Nanobody substitutions against Elongation factor P-like protein

The target was Elongation factor P-like protein from Alcanivorax borkumensis.

Target sequence: MTRASELKKSDVIEVNGTLYAIRQIEVQSPSARGAATLYRVKASAVGGGPKFEERFKGDDDVATVALQRRAVQFSYVDGDDYIFMDNEDFSQYLLKQDDIRDELAFITEETQGVLALKVEESVIGLELPASVVLDVTETTPAMKAASSSARTKPATLNTGLVVQVPEYIVAGEKVRVNTAERKFMSRA

Starting nanobody, numbered sequentially along the chain: DVQLVESGGGLVQPGGSLRLSCAASGDISSIRLTGWYRQAPGKQRELVATIWSSGRTFYADSVKGRFTISRDNAKNTVYLQMNSLRPEDTAVYYCNATAYTEHGYSRNYWGQGTLVTVSS

Folding the sequences together gives this model.
Amino acid sequence: MTRASELKKSDVIEVNGTLYAIRQIEVQSPSARGAATLYRVKASAVGGGPKFEERFKGDDDVATVALQRRAVQFSYVDGDDYIFMDNEDFSQYLLKQDDIRDELAFITEETQGVLALKVEESVIGLELPASVVLDVTETTPAMKAASSSARTKPATLNTGLVVQVPEYIVAGEKVRVNTAERKFMSRA
Amino acid sequence: DVQLVESGGGLVQPGGSLRLSCAASGDISSIRLTGWYRQAPGKQRELVATIWSSGRTFYADSVKGRFTISRDNAKNTVYLQMNSLRPEDTAVYYCNATAYTEHGYSRNYWGQGTLVTVSS
Repeated sequence: MTRASELKKSDVIEVNGTLYAIRQIEVQSPSARGAATLYRVKASAVGGGPKFEERFKGDDDVATVALQRRAVQFSYVDGDDYIFMDNEDFSQYLLKQDDIRDELAFITEETQGVLALKVEESVIGLELPASVVLDVTETTPAMKAASSSARTKPATLNTGLVVQVPEYIVAGEKVRVNTAERKFMSRA
Repeated sequence: DVQLVESGGGLVQPGGSLRLSCAASGDISSIRLTGWYRQAPGKQRELVATIWSSGRTFYADSVKGRFTISRDNAKNTVYLQMNSLRPEDTAVYYCNATAYTEHGYSRNYWGQGTLVTVSS
């Protein structure tokens, strides 16, 4: 348990069984004598999901959890188990396919910047980098036009993810994709 | 929970052999992979070899051809056969098992370690 006044950016809290990583704390000074200082905590769900935002009084107790972030590389699949290897000490971390299905839309054996999220010795999820590079496996032929940036077309990527891309993109190209918005960013 | 007990460490001359054992107890049906790691004084722990429940194995390049990992399911024991030992193999060897908990998260379990010393 941690007092809300002692919370800081990057702390992990537990609310109703869900872990949230604190992104920002806004301190709201009281407008009236005797009013309590409020701490507006903005946090993101560990492993993805909806944002958390709540106001606490400084002396409110908030459950905190020690979370480690470990740089990992996807290694391989064994049945429903996805294996990631720690880049530093080579520990192997297992995650079930169903628990990381959304993240897998962005992960290949070449993907860099993936973090495994640990609480003590338990691996509880992944954190994706802000963008990844993926291969276009299927899309319609390119069109050369002065306004090619104005229209988009669907493209299937090598993870099965479908994104809208400019009409000049062809199959076989590499593209950079925003992982939070699931959108094309640029040619890679 | 899973408990791991290592044995088989000791002092051996270069070129010699040892066999390490890692006996598992507790909720052993949840184990998906078991591995051997080692840590020399002043160095980071490093992976030596792993064996998955499927029977797939992995070896670090530094031990390929010299070490063999195997499993005896009847005894719930994983072995590391170490041949052609070199002084650089000197380390504390740790067994690790990775298993799913009742809540569906995977967890690593570590033994206490067994010392292997390779010296003339």

All structures and binding effects described here were predicted by computation, and none was measured.

Round 1 combined S54T in CDR2 with Y105Q in CDR3. S54 had only grazed the target's D78, while Y105 lay against its I124. The pair scored below the starting design, which remained the working design. T54 and Q105 kept the same partners, so the contacts did not explain the drop.

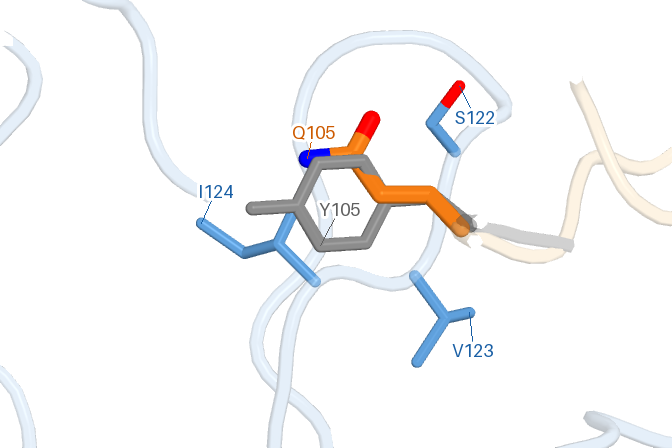
Y105Q beside target residues S122, V123 and I124, with the old side chain gray, the new one orange and the target blue. Each close-up shows one of several predicted models, with close polar atoms joined by dashes; the description keeps to bonds found in a majority of the models.

In round 2, Y105T was paired with S106M. Next to Y105 and its contact with the target's I124, S106 rested on target L94, hydrogen-bonded to its backbone and paired backbone to backbone with target V123. This variant scored far below the working design and could not be placed reliably on the target. Methionine may have been too long for the serine's site, though the lost tyrosine ring could also have been responsible.

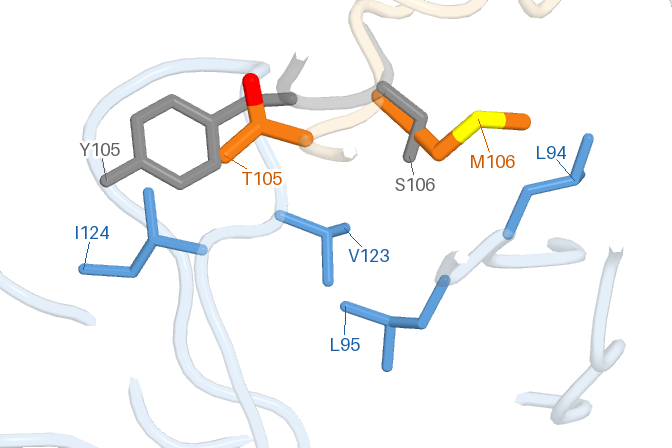
S106M and Y105T laid onto the earlier pose, with target residues L94, L95, V123 and I124.

Round 3 tried R32G and Y105R. R32, in CDR1, had formed a salt bridge with the target's D81 and leaned on its L94, and Y105 had covered its I124. The result scored far below the working design. G32 made no lasting contact, R105 moved to target S122, and the nanobody shifted, its framework gaining contacts with target F90 and Q92. Either lost anchor could have let it slide.

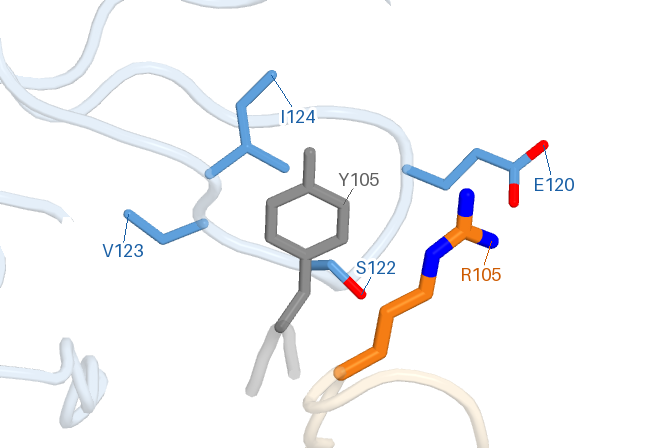
Y105R with target residues E120, S122, V123 and I124.

Round 4 made the single CDR3 substitution Y100N. The tyrosine had hydrogen-bonded to the target's D81 and packed against D81, L94 and K96. Asparagine scored below it. N100 only brushed those residues, probably because it was too short to fill the site or reach the carboxylate.

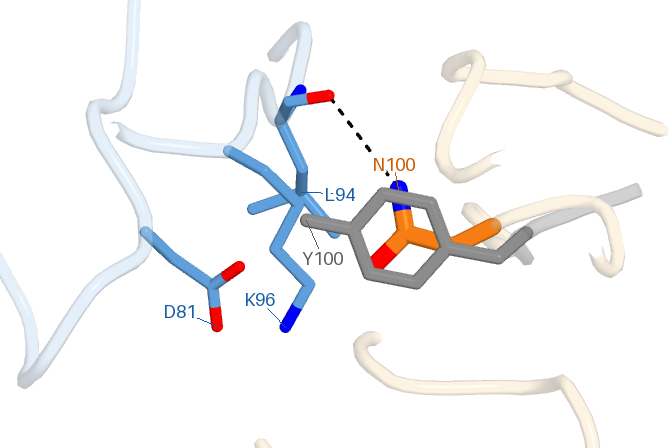
Y100N, with the old binder laid onto the new pose, near target residues D81, L94 and K96.

R56K in CDR2 and T98N in CDR3 made up round 5. R56 had rested on the target's Y76, and T98 on its L94. Together they scored about level with the working design and were not kept. K56 left Y76 and barely reached target D78, while N98 stayed on L94 and added a hydrogen bond to the backbone of target Q92. Gains and losses may have cancelled.

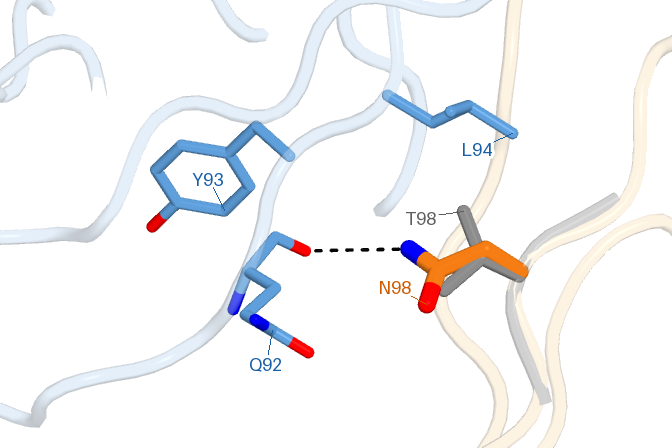
T98N, with the old binder laid onto the new pose, near target residues Q92, Y93 and L94.

Round 6 tested T98I alone, again replacing the threonine that touched the target's L94. It scored above the working design and was carried forward. I98 packed against both Q92 and L94 of the target, although the nanobody's L33 lost touch with L94. Isoleucine keeps threonine's branched shape but is larger and nonpolar, which likely suited the leucine surface.

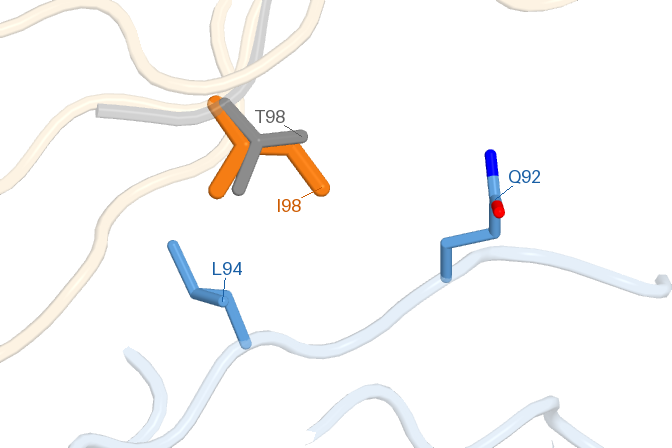
T98I, with the old binder laid onto the new pose, near target residues Q92 and L94.

Round 7 changed two tyrosines through Y100D and Y105F. Y100 still held the target's D81, L94 and K96, and Y105 now lay across its A21, R23, S44 and I124. The variant scored far below the working design, and no dependable binding arrangement emerged. An aspartate near target D81 could be repelled, but the effect of removing the Y105 hydroxyl could not be separated out.

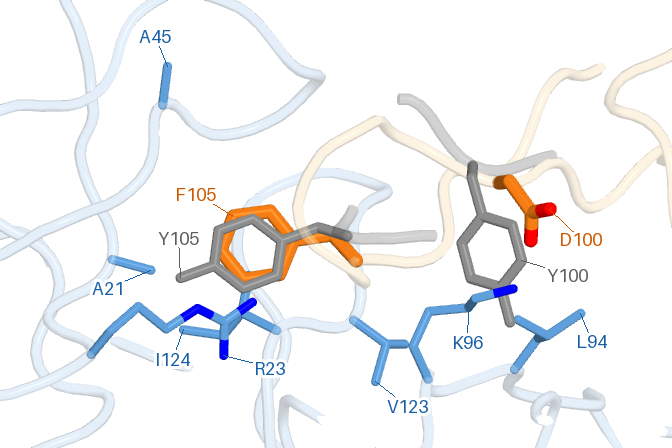
Y105F and Y100D with target residues A21, R23, A45, L94, K96, V123 and I124.

Round 8, Y100F, removed only the hydroxyl that had bonded to the target's D81, keeping the ring that lay on its L94 and K96. Phenylalanine scored far below tyrosine, and the nanobody's placement became uncertain. This suggested that the ring alone was insufficient and that the hydrogen bond helped fix CDR3 in place.

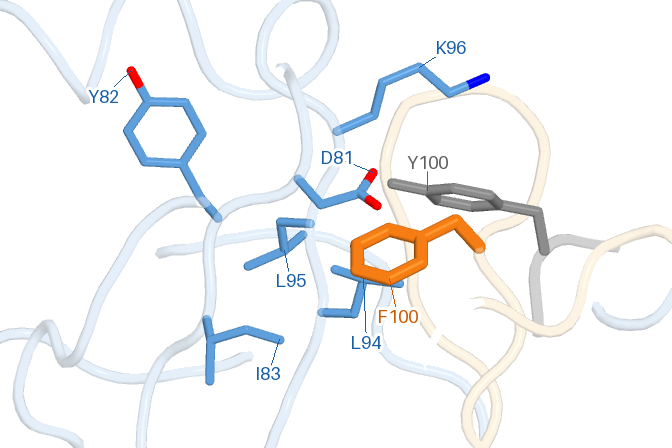
Y100F laid onto the earlier pose, with target residues D81, Y82, I83, L94, L95 and K96.

For round 9 the substitutions were Y100T and Y105R, replacing the ring by the target's D81, L94 and K96 and the ring by its A21, R23, S44 and I124. They scored far below the working design, with no trustworthy model of the complex. Threonine's hydroxyl probably could not reach D81, and arginine may have been unwelcome beside R23.

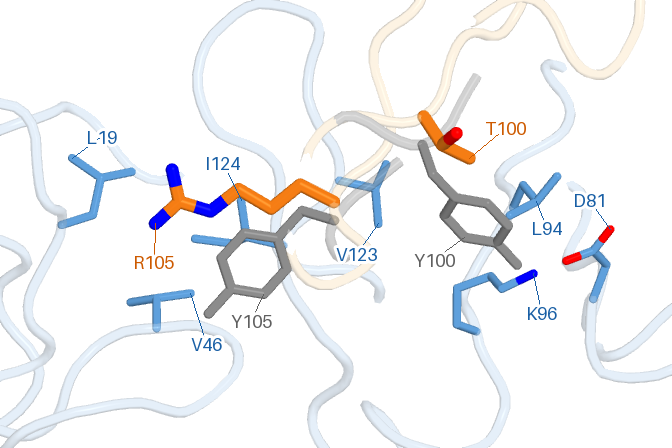
Y105R and Y100T with target residues L19, V46, D81, L94, K96, V123 and I124.

Round 10 joined S54D to S106I. S54 sat at the edge of the target's D78, and S106 was hydrogen-bonded to the backbones of its L94 and V123. The combination scored far below the working design. D54 had no persistent partner, I106 still touched L94 but lost those hydrogen bonds, and the nanobody changed position. Repulsion from D78 and crowding by isoleucine were both plausible causes.

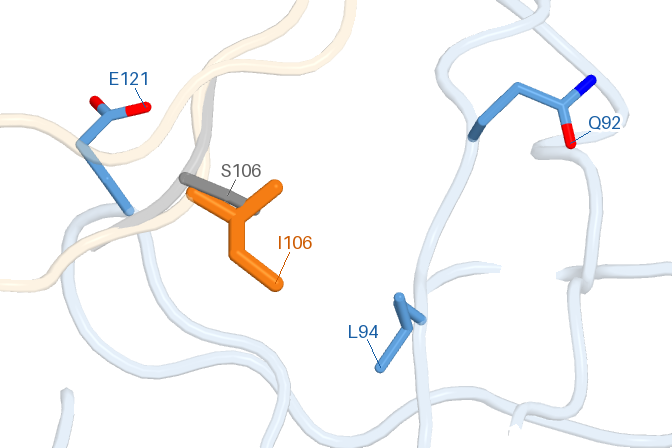
S106I, with the old binder laid onto the new pose, near target residues Q92, L94 and E121.

In round 11, R107Y replaced a CDR3 arginine that lay along the target's E121 and hydrogen-bonded to its S122. It scored on a par with the working design, so the arginine stayed. Y107 packed against target G47, E121 and S122 without the hydrogen bond. Extra packing may have compensated, and a positive charge seemed unnecessary here.

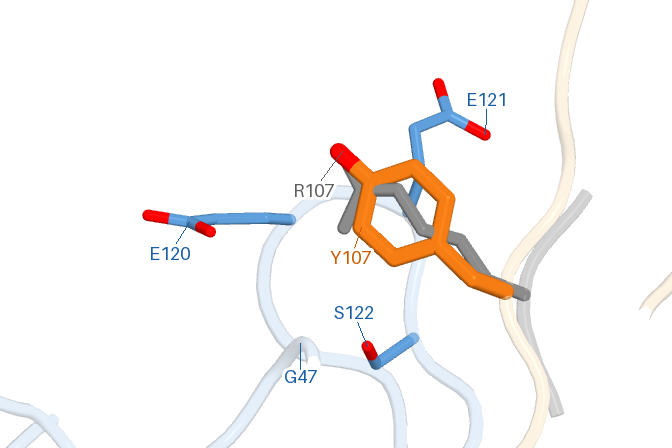
R107Y with target residues G47, E120, E121 and S122.

Round 12 brought together F58N and Y100H. F58, in CDR2, had no consistent contact with the target, whereas Y100 spanned its D81, L94 and K96. This pair scored far below the working design. N58 was likewise unengaged, H100 retained only K96, and the nanobody's R32 came close to that like-charged lysine. Losing D81 and L94 was the likelier cause, although F58N was not tested separately.

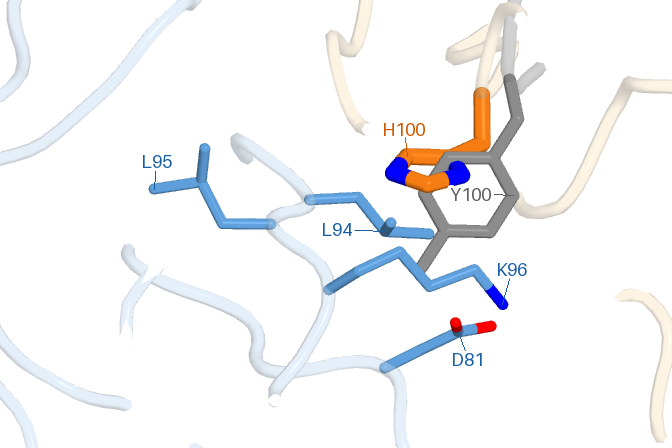
Y100H with target residues D81, L94, L95 and K96.

Round 13 was R56Y, at an arginine that by then only skimmed the target's V77 and D78. The variant scored much the same as the working design and was set aside. Y56 found no regular partner, which suggested that this position contributed little.

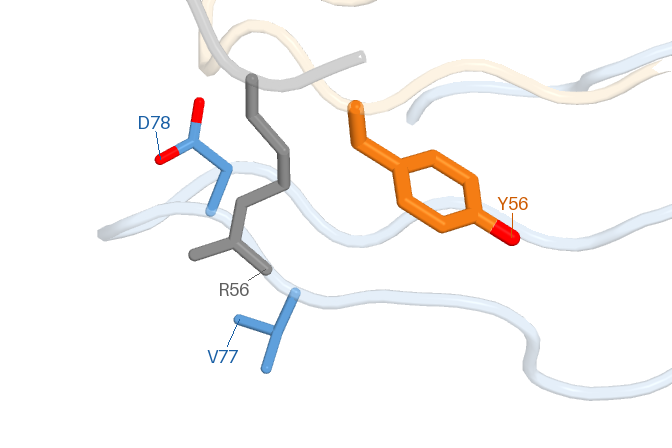
R56Y with target residues V77 and D78.

Round 14 introduced T101Q in CDR3, where the threonine had no sustained target contact. Glutamine scored below threonine. Q101 made no sustained contact either, but the neighboring Y100 lost its packing and hydrogen bond with the target's D81, and the nanobody's R32 approached target K96. The cost was probably indirect, with threonine helping to shape the loop that presented Y100.

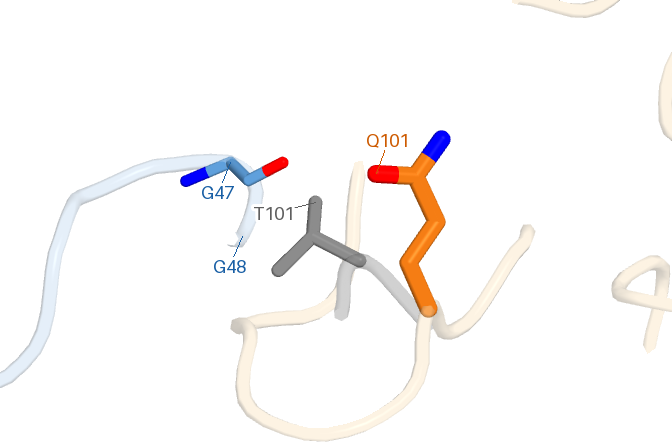
T101Q with target residues G47 and G48.

Round 15 placed serines at the CDR3 tip through E102S and H103S. E102 had grazed the target's G49. H103 had packed on target G48, G49 and P50, bonded to the G49 backbone, and used its own backbone to bond to target R23. The pair scored above the working design and replaced it. S102 now bonded to the G49 backbone, S103 kept the R23 bond and added one to the backbone of target A45, and the nanobody's S54 gained a hydrogen bond to target D78. Small polar side chains likely fitted closely against this glycine-rich loop, though neither serine could be credited alone.

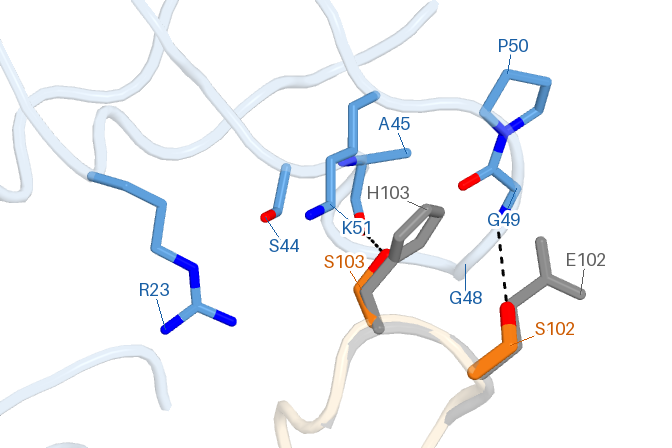
H103S and E102S with target residues R23, S44, A45, G48, G49, P50 and K51.

Round 16 examined Y105E by itself. The tyrosine had packed against the target's A21, R23, S44 and I124 and hydrogen-bonded to R23. With glutamate, the nanobody scored far below the working design. E105 bonded to target S122 instead, leaving that patch uncovered and forming no salt bridge with R23. The site apparently needed the ring's broad surface more than an opposite charge.

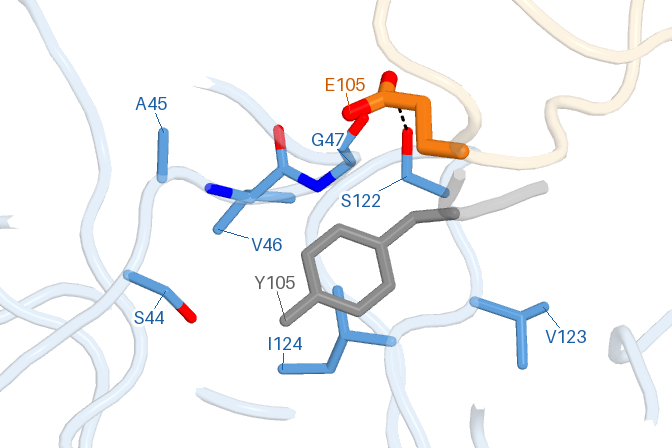
Y105E with target residues S44, A45, V46, G47, S122, V123 and I124.

The best design was the one from round 15, carrying T98I, E102S and H103S. It scored far above the starting nanobody, and its interface was predicted with confidence.

Final sequence: DVQLVESGGGLVQPGGSLRLSCAASGDISSIRLTGWYRQAPGKQRELVATIWSSGRTFYADSVKGRFTISRDNAKNTVYLQMNSLRPEDTAVYYCNAIAYTSSGYSRNYWGQGTLVTVSS

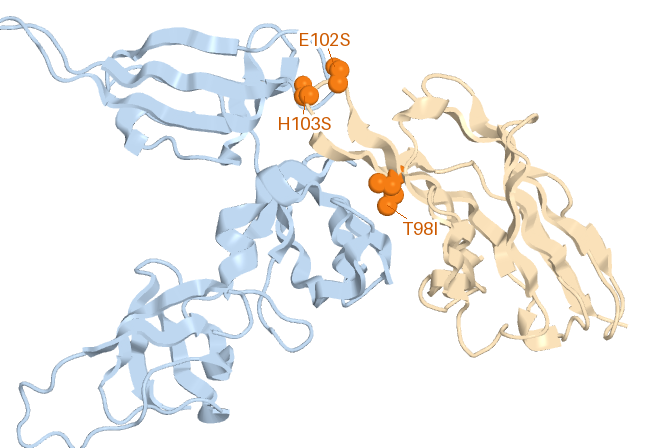
The whole final complex, with the target pale blue, the nanobody pale orange and the side chains that differ from the start as orange spheres.

The predictions favored an interface carried mainly by CDR3. They preferred tyrosine at binder position 100, with its ring on target L94 and K96 and its hydroxyl on D81, and tyrosine at 105, covering target A21, R23, S44 and I124. They also favored nonpolar isoleucine at 98 against target Q92 and L94, threonine over glutamine at 101, and serines together at 102 and 103 to bond with the target backbone at G49 and A45. In the final model, the binder's S106 and N108 paired with the target backbone at V123 and E121, its framework residues Y37, Q44 and R45 held the target from E88 to Q92, and CDR2 met target Y76 and D78. Binder positions 56 and 107 tolerated tyrosine without gain.

The clearest thing to avoid was replacing Y100 or Y105, since every such variant had weaker predicted binding. Bulkier residues at binder position 106, aspartate at 54 and glycine at 32 also appeared in much poorer designs, but only alongside other substitutions, so the case against each was less certain.